What to try around a lysine on a regulator's surface

A lysine sits near the middle of this site. One loop of the antibody's light chain lies against it, while the heavy chain works on the short turn that follows it. The target is a metal-dependent transcriptional regulator from Deferribacterales, and the binder is an antibody Fv, a heavy and a light variable domain.

Target sequence: MSNKLTMNMEDYLEAIFIILKDNPVARVTEIADRLGVKKSSVTNALKLLADKRLINYDRYSHITLTEEGEKYASEIYHKHTTLTKFLVEILCVDRKRAEENACRIEHVIDKDIFDKFERFLSFFMKNDKECLNVKEFINKEKNNK

Starting design: VH: EVQLVESGGGLVQPGGSLRLSCAASEFTLDEYETSWVRQAPGKGLEWVSVIGKSGGTRYADSVKGRFTISRDNSKNTLYLQMNSLRAEDTGVYYCARTSDGGFDYWGQGTLVTVSS VL: DIQMTQSPSSLSASVGDRVTITCQASQDVYYHLNWYQQKPGKAPKLLIFDANTHQTGVPSRFSASGSGTDFTFTISSLQPEDIATYYCHQSLYLPRTFGQGTRLEIK

Backbone model:
């Protein structure tokens, strides 16, 4: 059965995954704060995620991930961290902007393109003795004399 | 120059309590995820607990309900309150900072011995 | 819980030898895999994070590769100061778990 989510719904699932890294359950307020959205929007998203069997949602409003939900969320999280790493470590983008742009790209990048992107990142980082030269090149202004 | 310095280890009887401290320097604890990791004598590393940037906490099942991680941002100090100690809690306790998933800085550890 | 299995548990090698240690995760951790060195009586030291990326100041003789479930750590030319126990560690899922360690000795 396909559990393909919209971009917004993927953001909710990823937020839950991140919160659960240091909380035994996620709560509506924590999700709302992390995503910068209204609690009512979170409640609606959680109903949809529960209907798709991606989360467990108890009567105390405690949220955890199902096995399927965790797998889906970990894939999104992996894309996020990979894109962020590329932007920070190779393109020398500040971390805040890198994370914001990674969040936009992670939902729309085709799988086969992302796989190639990841293989390129791995190859480049393995040859990290050259990384300083690339960093200097990318950060040098074109009109710098 | 990032440093983590643990203290508060010692000899304690089973069922007793101990509070470990970890003083951090050259970074602020609320900017990083920090953990306690322990090592029984002659054994491997075991993650014990984490406190996230925003103060959320998680625990290994072996210590849940007995140990409490906390921090005091004004003193830049991480704590581990250990209650109902057992012989299997014996080991060196490290505090460690997380960066990109890895523990990039570790303290030198403090020894906890739980023995009758 | 993700089980991390290292091989071998211990090994002896001569100075100048190529040393290889493997780590297998019980499920896919992508590249969220780290390697630590712990010298006797010392705290662990991060050598490699994200499967293949060197921590600052780590000598080039240390390298690592892999993704998914199978990972390899290599010392290209063993030095006397490399006597240590080496650990792999997955950082994608909780609880974060370590391999059981590989004790490396010099013949």
């Amino acid at each position: 059965m396909s559990n393909k989510l919209t971009m917004n719904m993927e953001d909710y699932l990823e937020a839950i995954f991140i919160i659960l890294k240091d909380n035994p359950v996620a709560r509506v307020t924590e999700i709302a704060d992390r995503l910068g959205v209204k609690k009512s929007s979170v409640t609606n998203a959680l109903k949809l995620l529960a209907d798709k069997r991606l989360i467990n949602y108890d009567r105390y409003s405690h949220i955890t991930l199902t096995e399927e939900g965790e797998k889906y969320a970990s894939e999104i999280y992996h894309k996020h961290t990979t894109l962020t790493k590329f932007l920070v470590e190779i393109l020398c983008v500040d971390r805040k902007r890198a994370e914001e742009n990674a969040c936009r790209i992670e939902h729309v990048i085709d799988k086969d393109i992302f796989d190639k992107f990841e293989r390129f990142l791995s190859f480049f980082m393995k040859n990290d003795k050259e990384c300083l030269n690339v960093k200097e090149f990318i950060n040098k202004e074109k009109n710098n004399k | 120059e990032v440093q983590l310095v643990e203290s508060g280890g010692g000899l304690v009887q089973p069922g007793g309590s101990l509070r470990l401290s970890c003083a951090a320097s050259e970074f602020t604890l609320d900017e990083y995820e920090t953990s306690w990791v322990r090592q029984a004598p002659g054994k491997g590393l075991e993650w014990v607990s984490v406190i996230g940037k925003s103060g959320g906490t998680r625990y290994a099942d072996s210590v849940k309900g007995r140990f409490t991680i906390s921090r005091d941002n004004s003193k830049n100090t991480l704590y581990l309150q250990m209650n109902s100690l057992r012989a299997e809690d014996t080991g060196v306790y490290y505090c460690a900072r997380t960066s990109d998933g890895g523990f990039d800085y570790w303290g030198q550890g403090t020894l906890v011995t739980v023995s009758s | 819980d993700i089980q991390m299995t290292q091989s071998p548990s211990s090994l002896s090698a001569s100075v100048g030898d190529r040393v290889t240690i493997t780590c297998q995760a019980s499920q896919d951790v992508y590249y969220h895999l780290n390697w630590y060195q712990q010298k006797p009586g010392k705290a662990p030291k991060l050598l490699i994070f994200d499967a293949n990326t060197h921590q600052t100041g780590v000598p080039s003789r240390f390298s690592a590769s892999g993704s998914g479930t199978d990972f390899t750590f290599t010392i290209s030319s063993l030095q006397p100061e490399d006597i240590a126990t080496y650990y792999c560690h997955q950082s994608l899922y909780l609880p974060r778990t370590f391999g059981q360690g590989t004790r490396l000795e010099i013949k």

Numbering runs sequentially along each chain. The lysine is K21 of the target, followed by D22, N23 and P24. Nearby helices add F17, E70, S74, Y77, H78, T82, K85, S122 and M125. Nothing here comes from the bench: the structures are computed, and so is every verdict on binding. Whether any of these designs really binds is unknown.

Each variant below changes the best design so far, called the template. Try to guess each result before reading on.

What happens with R58N/Y93R, one mutation in each chain? Heavy-chain R58, in CDR-H2, hydrogen-bonds through its side chain to the backbone of target L20 and N23 and lies against D22, N23 and P24. Light-chain Y93, in CDR-L3, packs against F17, E70 and S74 and hydrogen-bonds to S74.

Prediction: this variant is expected to be a far weaker binder, so the template stays as it is. Neither new side chain gets a reliable placement on the target. A likely factor is that N58 lacks the positive charge that R58 holds beside D22, but the paired result can't be divided between the two mutations.

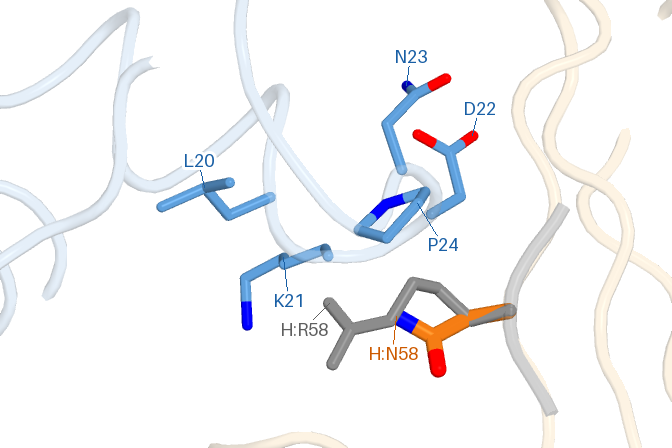
Close-up of heavy-chain R58N laid onto the earlier design's pose, with the old side chain gray, the new one orange and target residues L20, K21, D22, N23 and P24 blue. Each close-up shows one of several predicted models, with close polar atoms joined by dashes; the discussion ignores those that don't recur across predictions.

What if light-chain Y93 changes alone, to phenylalanine? Y93F keeps the aromatic ring but removes the hydroxyl, and with it the means to hydrogen-bond to S74.

Prediction: Y93F is a better predicted binder, and it becomes the template. F93 still packs against E70 and S74, though its contact with F17 is no longer seen. Perhaps the ring matters more here than the hydroxyl, which costs something to bury.

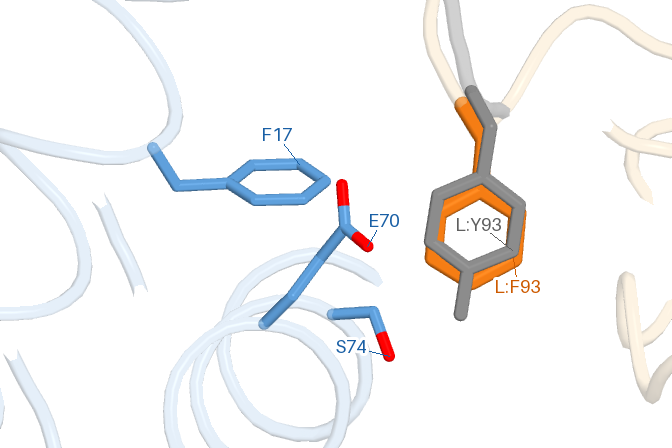
Close-up of light-chain Y93F with target residues F17, E70 and S74.

How does the heavy chain take G56H/R58Q? Both positions are in CDR-H2. G56 only grazes D22 and N23, while R58 hydrogen-bonds to the backbone of L20 and lies against K21, D22 and N23.

Prediction: the pair is predicted to be strongly deleterious, and the template is unchanged. The model can't settle either new residue against the target. Glutamine is polar but uncharged, so it can't replace arginine's attraction to D22; that may contribute, as may the bulk of H56.

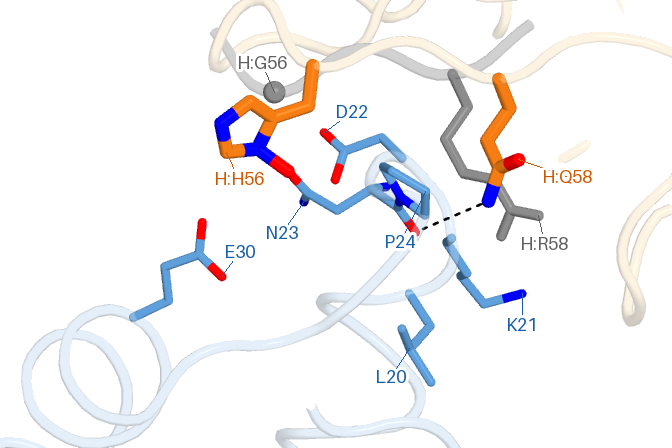
Close-up of heavy-chain R58Q and G56H with target residues L20, K21, D22, N23, P24 and E30.

Can light-chain T53 in CDR-L2 become histidine? In the template, T53 hydrogen-bonds to K85 and packs against M125. T53H offers a larger, aromatic side chain.

Prediction: T53H is predicted to be neutral, and the template stays. H53 packs against both K85 and M125 but no longer hydrogen-bonds to K85. The wider packing may roughly make up for the lost bond.

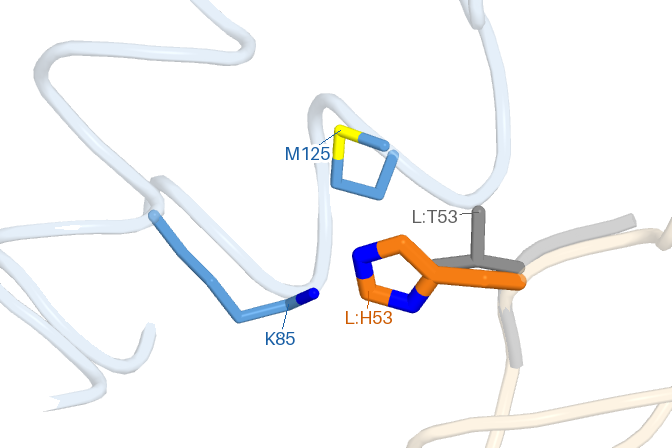
Close-up of light-chain T53H with target residues K85 and M125.

What does Y30F/L94I do to the light chain? Y30, in CDR-L1, packs against H78. L94, in CDR-L3, packs against K21. One mutation removes a hydroxyl; the other only changes the shape of a greasy side chain.

Prediction: this variant is expected to be a stronger binder, and both mutations are carried forward. F30 now touches S74 and E75 as well as H78, while I94 keeps its place on K21. The wider contact of F30 may help, but the two mutations came together and the gain belongs to the pair.

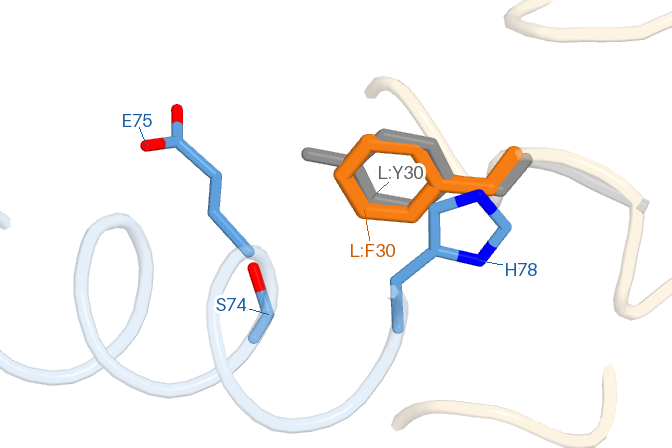
Close-up of light-chain Y30F with target residues S74, E75 and H78.

Would a large aromatic serve at heavy-chain 58? The variant is R58Y, joined by light-chain L92A. R58 hydrogen-bonds to the backbone of L20 and packs on D22, N23 and P24. L92 packs against F17 and Y77, and its own backbone hydrogen-bonds to K21.

Prediction: R58Y/L92A is a far poorer predicted binder, and the template holds. Neither replacement is placed with any certainty. Tyrosine has size but no positive charge, and alanine gives up most of leucine's nonpolar surface; either loss could be responsible.

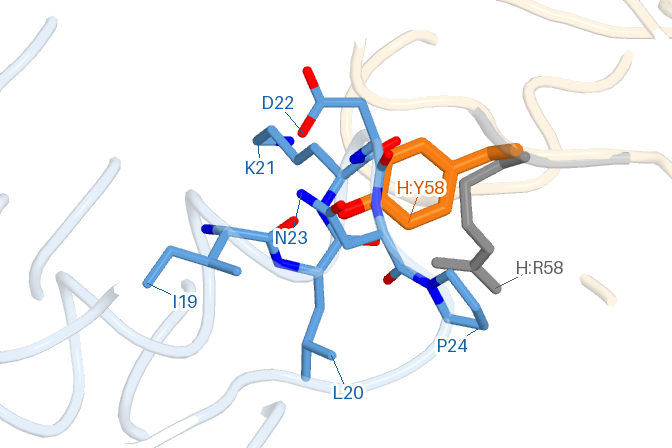
Close-up of heavy-chain R58Y laid onto the earlier design's pose, with target residues I19, L20, K21, D22, N23 and P24.

What if the side chain at heavy-chain 58 is removed altogether? The variant is V50L/R58G, both in CDR-H2. V50 makes only slight contact with K21, and R58 has the same contacts as before.

Prediction: the pair is expected to be a far weaker binder, and it isn't adopted. The model finds no dependable position for either residue. Glycine has no side chain to reach L20 or sit beside D22, which is a plausible cause, though V50L can't be cleared.

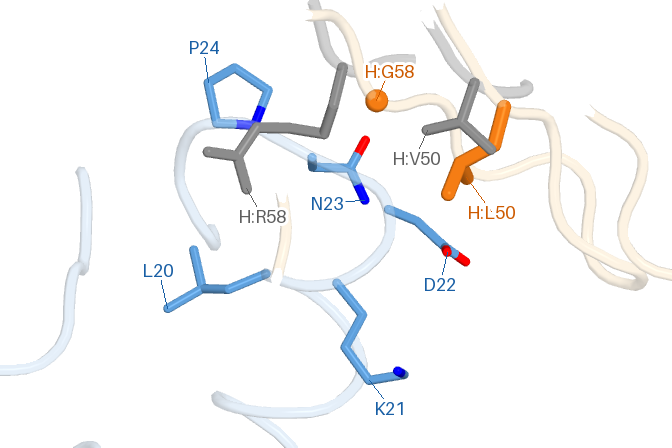
Close-up of heavy-chain R58G and V50L with target residues L20, K21, D22, N23 and P24.

Can charges be added on this side while R58 stays? The variant is V50D/G56K in the heavy chain. V50 lightly touches K21, and G56 lightly touches D22 and N23, so on paper each new charge has an opposite partner nearby.

Prediction: V50D/G56K is predicted to be strongly deleterious, and the template remains. Neither D50 nor K56 is placed reliably, so the hoped-for charge pairs can't be read from the model. The contacts don't say which mutation does the harm.

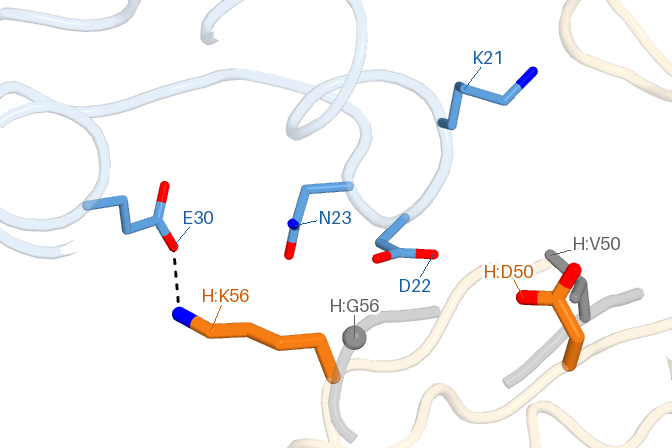
Close-up of heavy-chain G56K and V50D with target residues K21, D22, N23 and E30.

How does light-chain T53 take asparagine? In the current template T53 packs against M125, and its hydrogen bond to K85 is no longer seen. T53N is slightly larger and more polar.

Prediction: T53N is a poorer predicted binder, and threonine is kept. N53 still packs against M125, so the contacts don't explain the drop. Asparagine's greater polarity beside a nonpolar methionine is one possibility.

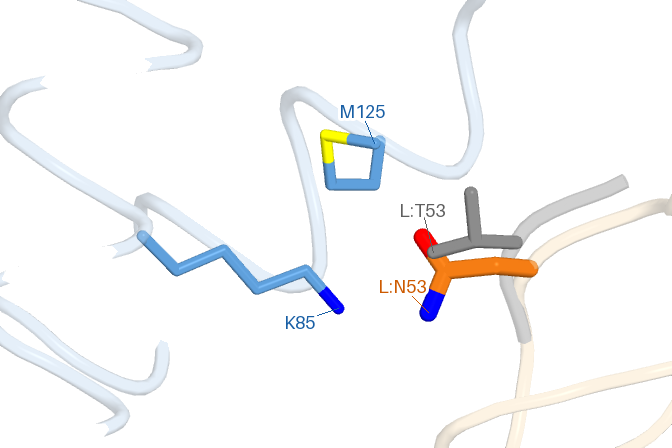
Close-up of light-chain T53N with target residues K85 and M125.

What becomes of CDR-L1 with Y31S/H32Q? Light-chain Y31 packs on H78, T82 and E118 and hydrogen-bonds to T82, at both its side chain and its backbone. H32 hydrogen-bonds to H78.

Prediction: this variant is expected to be a far weaker binder, so the template is retained. S31 just brushes H78, and Q32 has no steady contact. Nearby, N52 loses its hydrogen bond to the backbone of S122 and T53 its packing on M125. The two mutations together strip this loop of most of its grip, but which one matters is still open.

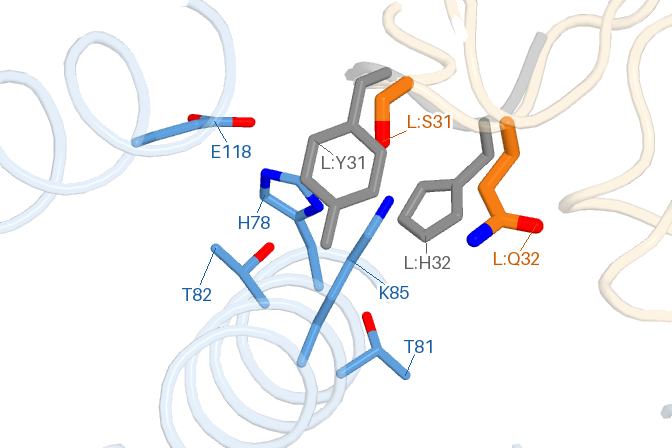
Close-up of light-chain Y31S and H32Q with target residues H78, T81, T82, K85 and E118.

What does Y31S do by itself? The same tyrosine, with the same contacts, is replaced while H32 stays.

Prediction: Y31S alone is predicted to be neutral, and the template doesn't change. S31 makes only light contact with H78 and E118. So the many contacts of Y31 seem to add little to the prediction, and the earlier loss needs H32Q, either by itself or in combination with Y31S.

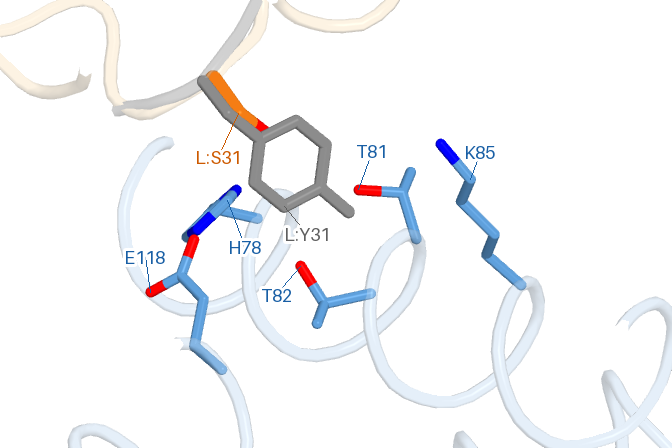
Close-up of light-chain Y31S with target residues H78, T81, T82, K85 and E118.

Can charged residues be exchanged or added with D100E/Y31K? Heavy-chain D100, in CDR-H3, forms a salt bridge with R95. Light-chain Y31 has the contacts already described, including one with the acidic E118.

Prediction: the pair is predicted to be neutral, and the template stays. E100 keeps the salt bridge but also comes near E89, a like charge. K31 packs on E118 and hydrogen-bonds to S122, while N52 loses its bonds to S122 and H32 gains packing on H78. Gains and losses may balance.

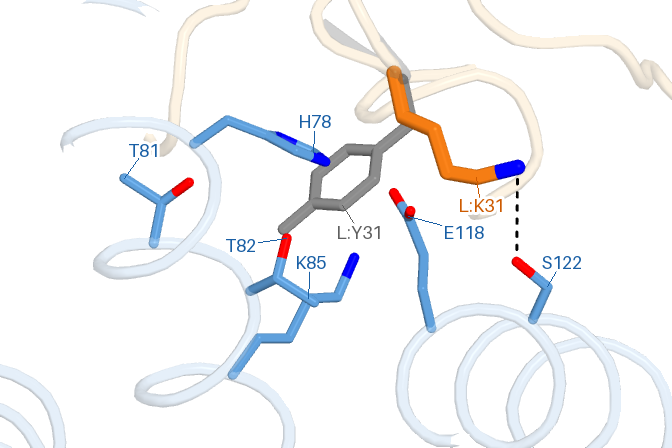
Close-up of light-chain Y31K with target residues H78, T81, T82, K85, E118 and S122.

If light-chain T53 faces a methionine, does a greasy side chain suit it? T53L replaces a small residue that packs on M125 with a larger, fully nonpolar one.

Prediction: T53L is expected to be a weaker binder, and T53 stays. L53 still packs on M125. Y31 gains a hydrogen bond to T81, but N52 loses the one to the backbone of S122. That lost bond may be part of the cost of the added bulk.

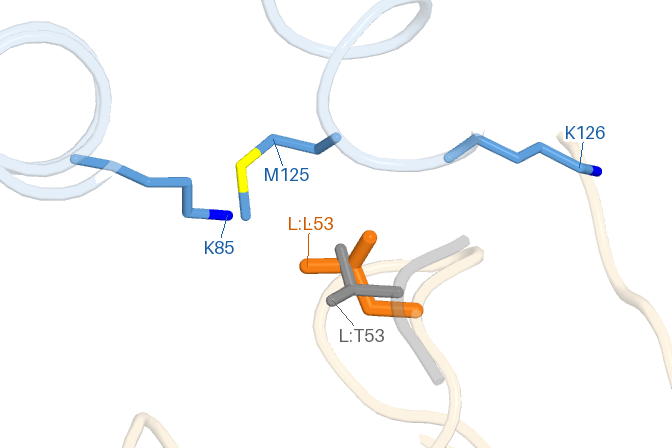
Close-up of light-chain T53L with target residues K85, M125 and K126.

What about T57L/H54E? Heavy-chain T57, in CDR-H2, meets D22 through a hydrogen bond between the two backbones. Light-chain H54, in CDR-L2, has no steady contact with the target.

Prediction: the pair is a poorer predicted binder, and it is set aside. L57 keeps the backbone bond, as it can with any side chain there, and E54 still touches nothing steadily. T53 loses its packing on M125, but the contacts don't show which mutation is to blame.

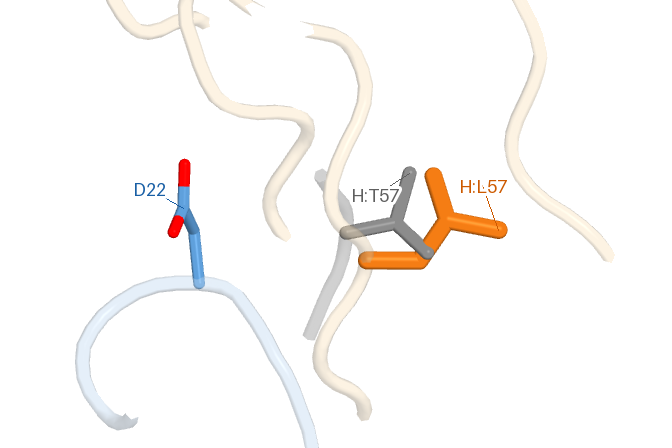
Close-up of heavy-chain T57L with target residue D22.

Is the polar light-chain N52 the best fit for its place in CDR-L2? N52 hydrogen-bonds to S122, at both its side chain and its backbone. The variant is N52F/S91H, where S91, in CDR-L3, only skims K21.

Prediction: N52F/S91H is predicted to be beneficial, and it becomes the template. F52 gives up the hydrogen bonds and packs on S122, M125 and K126, while H91 still only skims K21. Heavy-chain V50 now packs on D22. A large ring beside nonpolar M125 is a reasonable explanation, though S91H may share the credit.

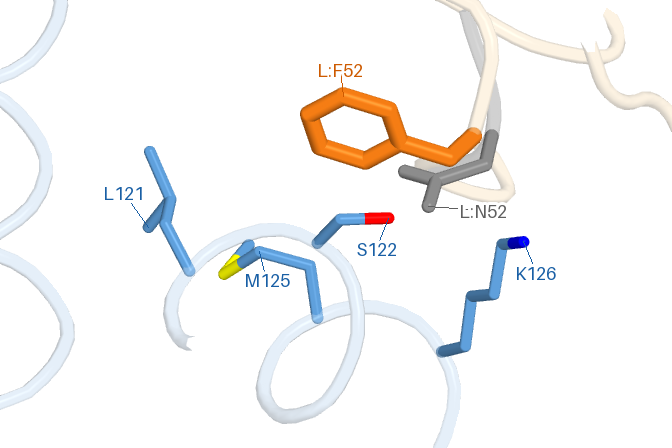
Close-up of light-chain N52F with target residues L121, S122, M125 and K126.

Does a hydroxyl on that ring matter? The variant is S54R/F52Y. Light-chain F52 packs on S122, M125 and K126, and heavy-chain S54, in CDR-H2, has no steady contact.

Prediction: the pair is predicted to be neutral, and the template is kept. Y52 packs on the same three residues, while R54 comes near R34, a like charge. Similar packing by the two rings fits the even result.

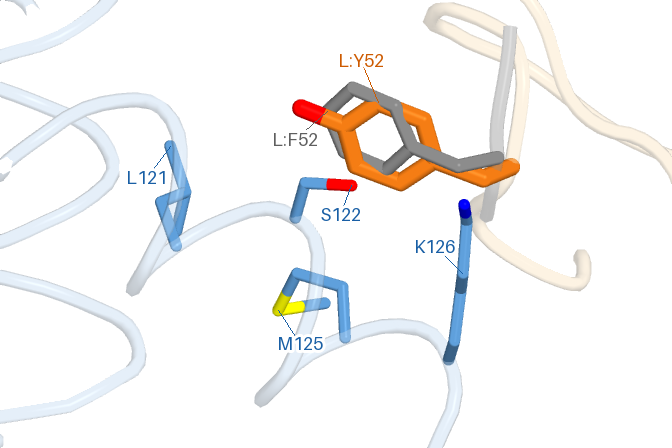
Close-up of light-chain F52Y with target residues L121, S122, M125 and K126.

The best design is therefore the one carrying light-chain Y93F, Y30F, L94I, N52F and S91H. It is predicted to bind far better than the starting design, and its modelled interface is confident.

Final design: VH: EVQLVESGGGLVQPGGSLRLSCAASEFTLDEYETSWVRQAPGKGLEWVSVIGKSGGTRYADSVKGRFTISRDNSKNTLYLQMNSLRAEDTGVYYCARTSDGGFDYWGQGTLVTVSS VL: DIQMTQSPSSLSASVGDRVTITCQASQDVFYHLNWYQQKPGKAPKLLIFDAFTHQTGVPSRFSASGSGTDFTFTISSLQPEDIATYYCHQHLFIPRTFGQGTRLEIK

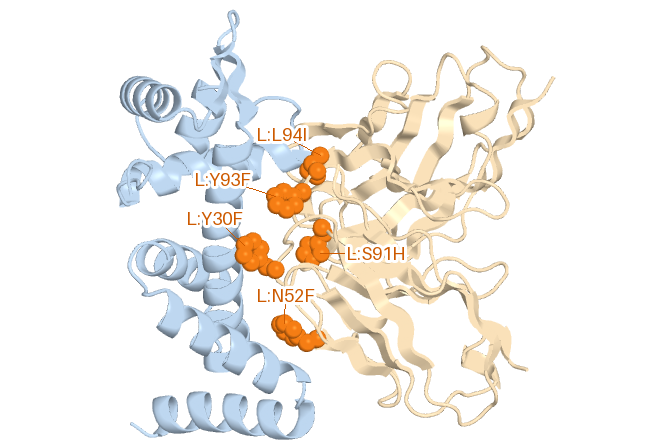
The whole final complex, target pale blue and binder pale orange, with the side chains that differ from the start shown as orange spheres.

What do the predictions favor against this target? On the heavy chain, keep R58 beside D22, N23 and P24. Asparagine, glutamine, tyrosine and glycine all fare far worse there, though always alongside another mutation. Leave V50 and G56 alone too, with the same doubt, since each was changed only in failing pairs. An acid at 100 suits R95, and aspartate and glutamate both form the salt bridge.

On the light chain, the predictions favor aromatic rings at 93, 30 and 52. Y93F is a gain on its own, whereas the gains at 30 and 52 came with partner mutations. A nonpolar residue at 94 suits K21, and L92, which packs on F17 and Y77, is best kept. Threonine at 53 is a sound choice: histidine matches it, while asparagine and leucine do worse. Position 31 is tolerant, but H32 deserves caution, because changing it together with Y31 is costly when changing Y31 alone is not.

Above all, avoid giving up the positive charge at heavy-chain 58, and don't judge a mutation by its contact count alone. Y31 loses most of its contacts at little predicted cost, while T53 keeps its contact with M125 in variants that are predicted to be worse.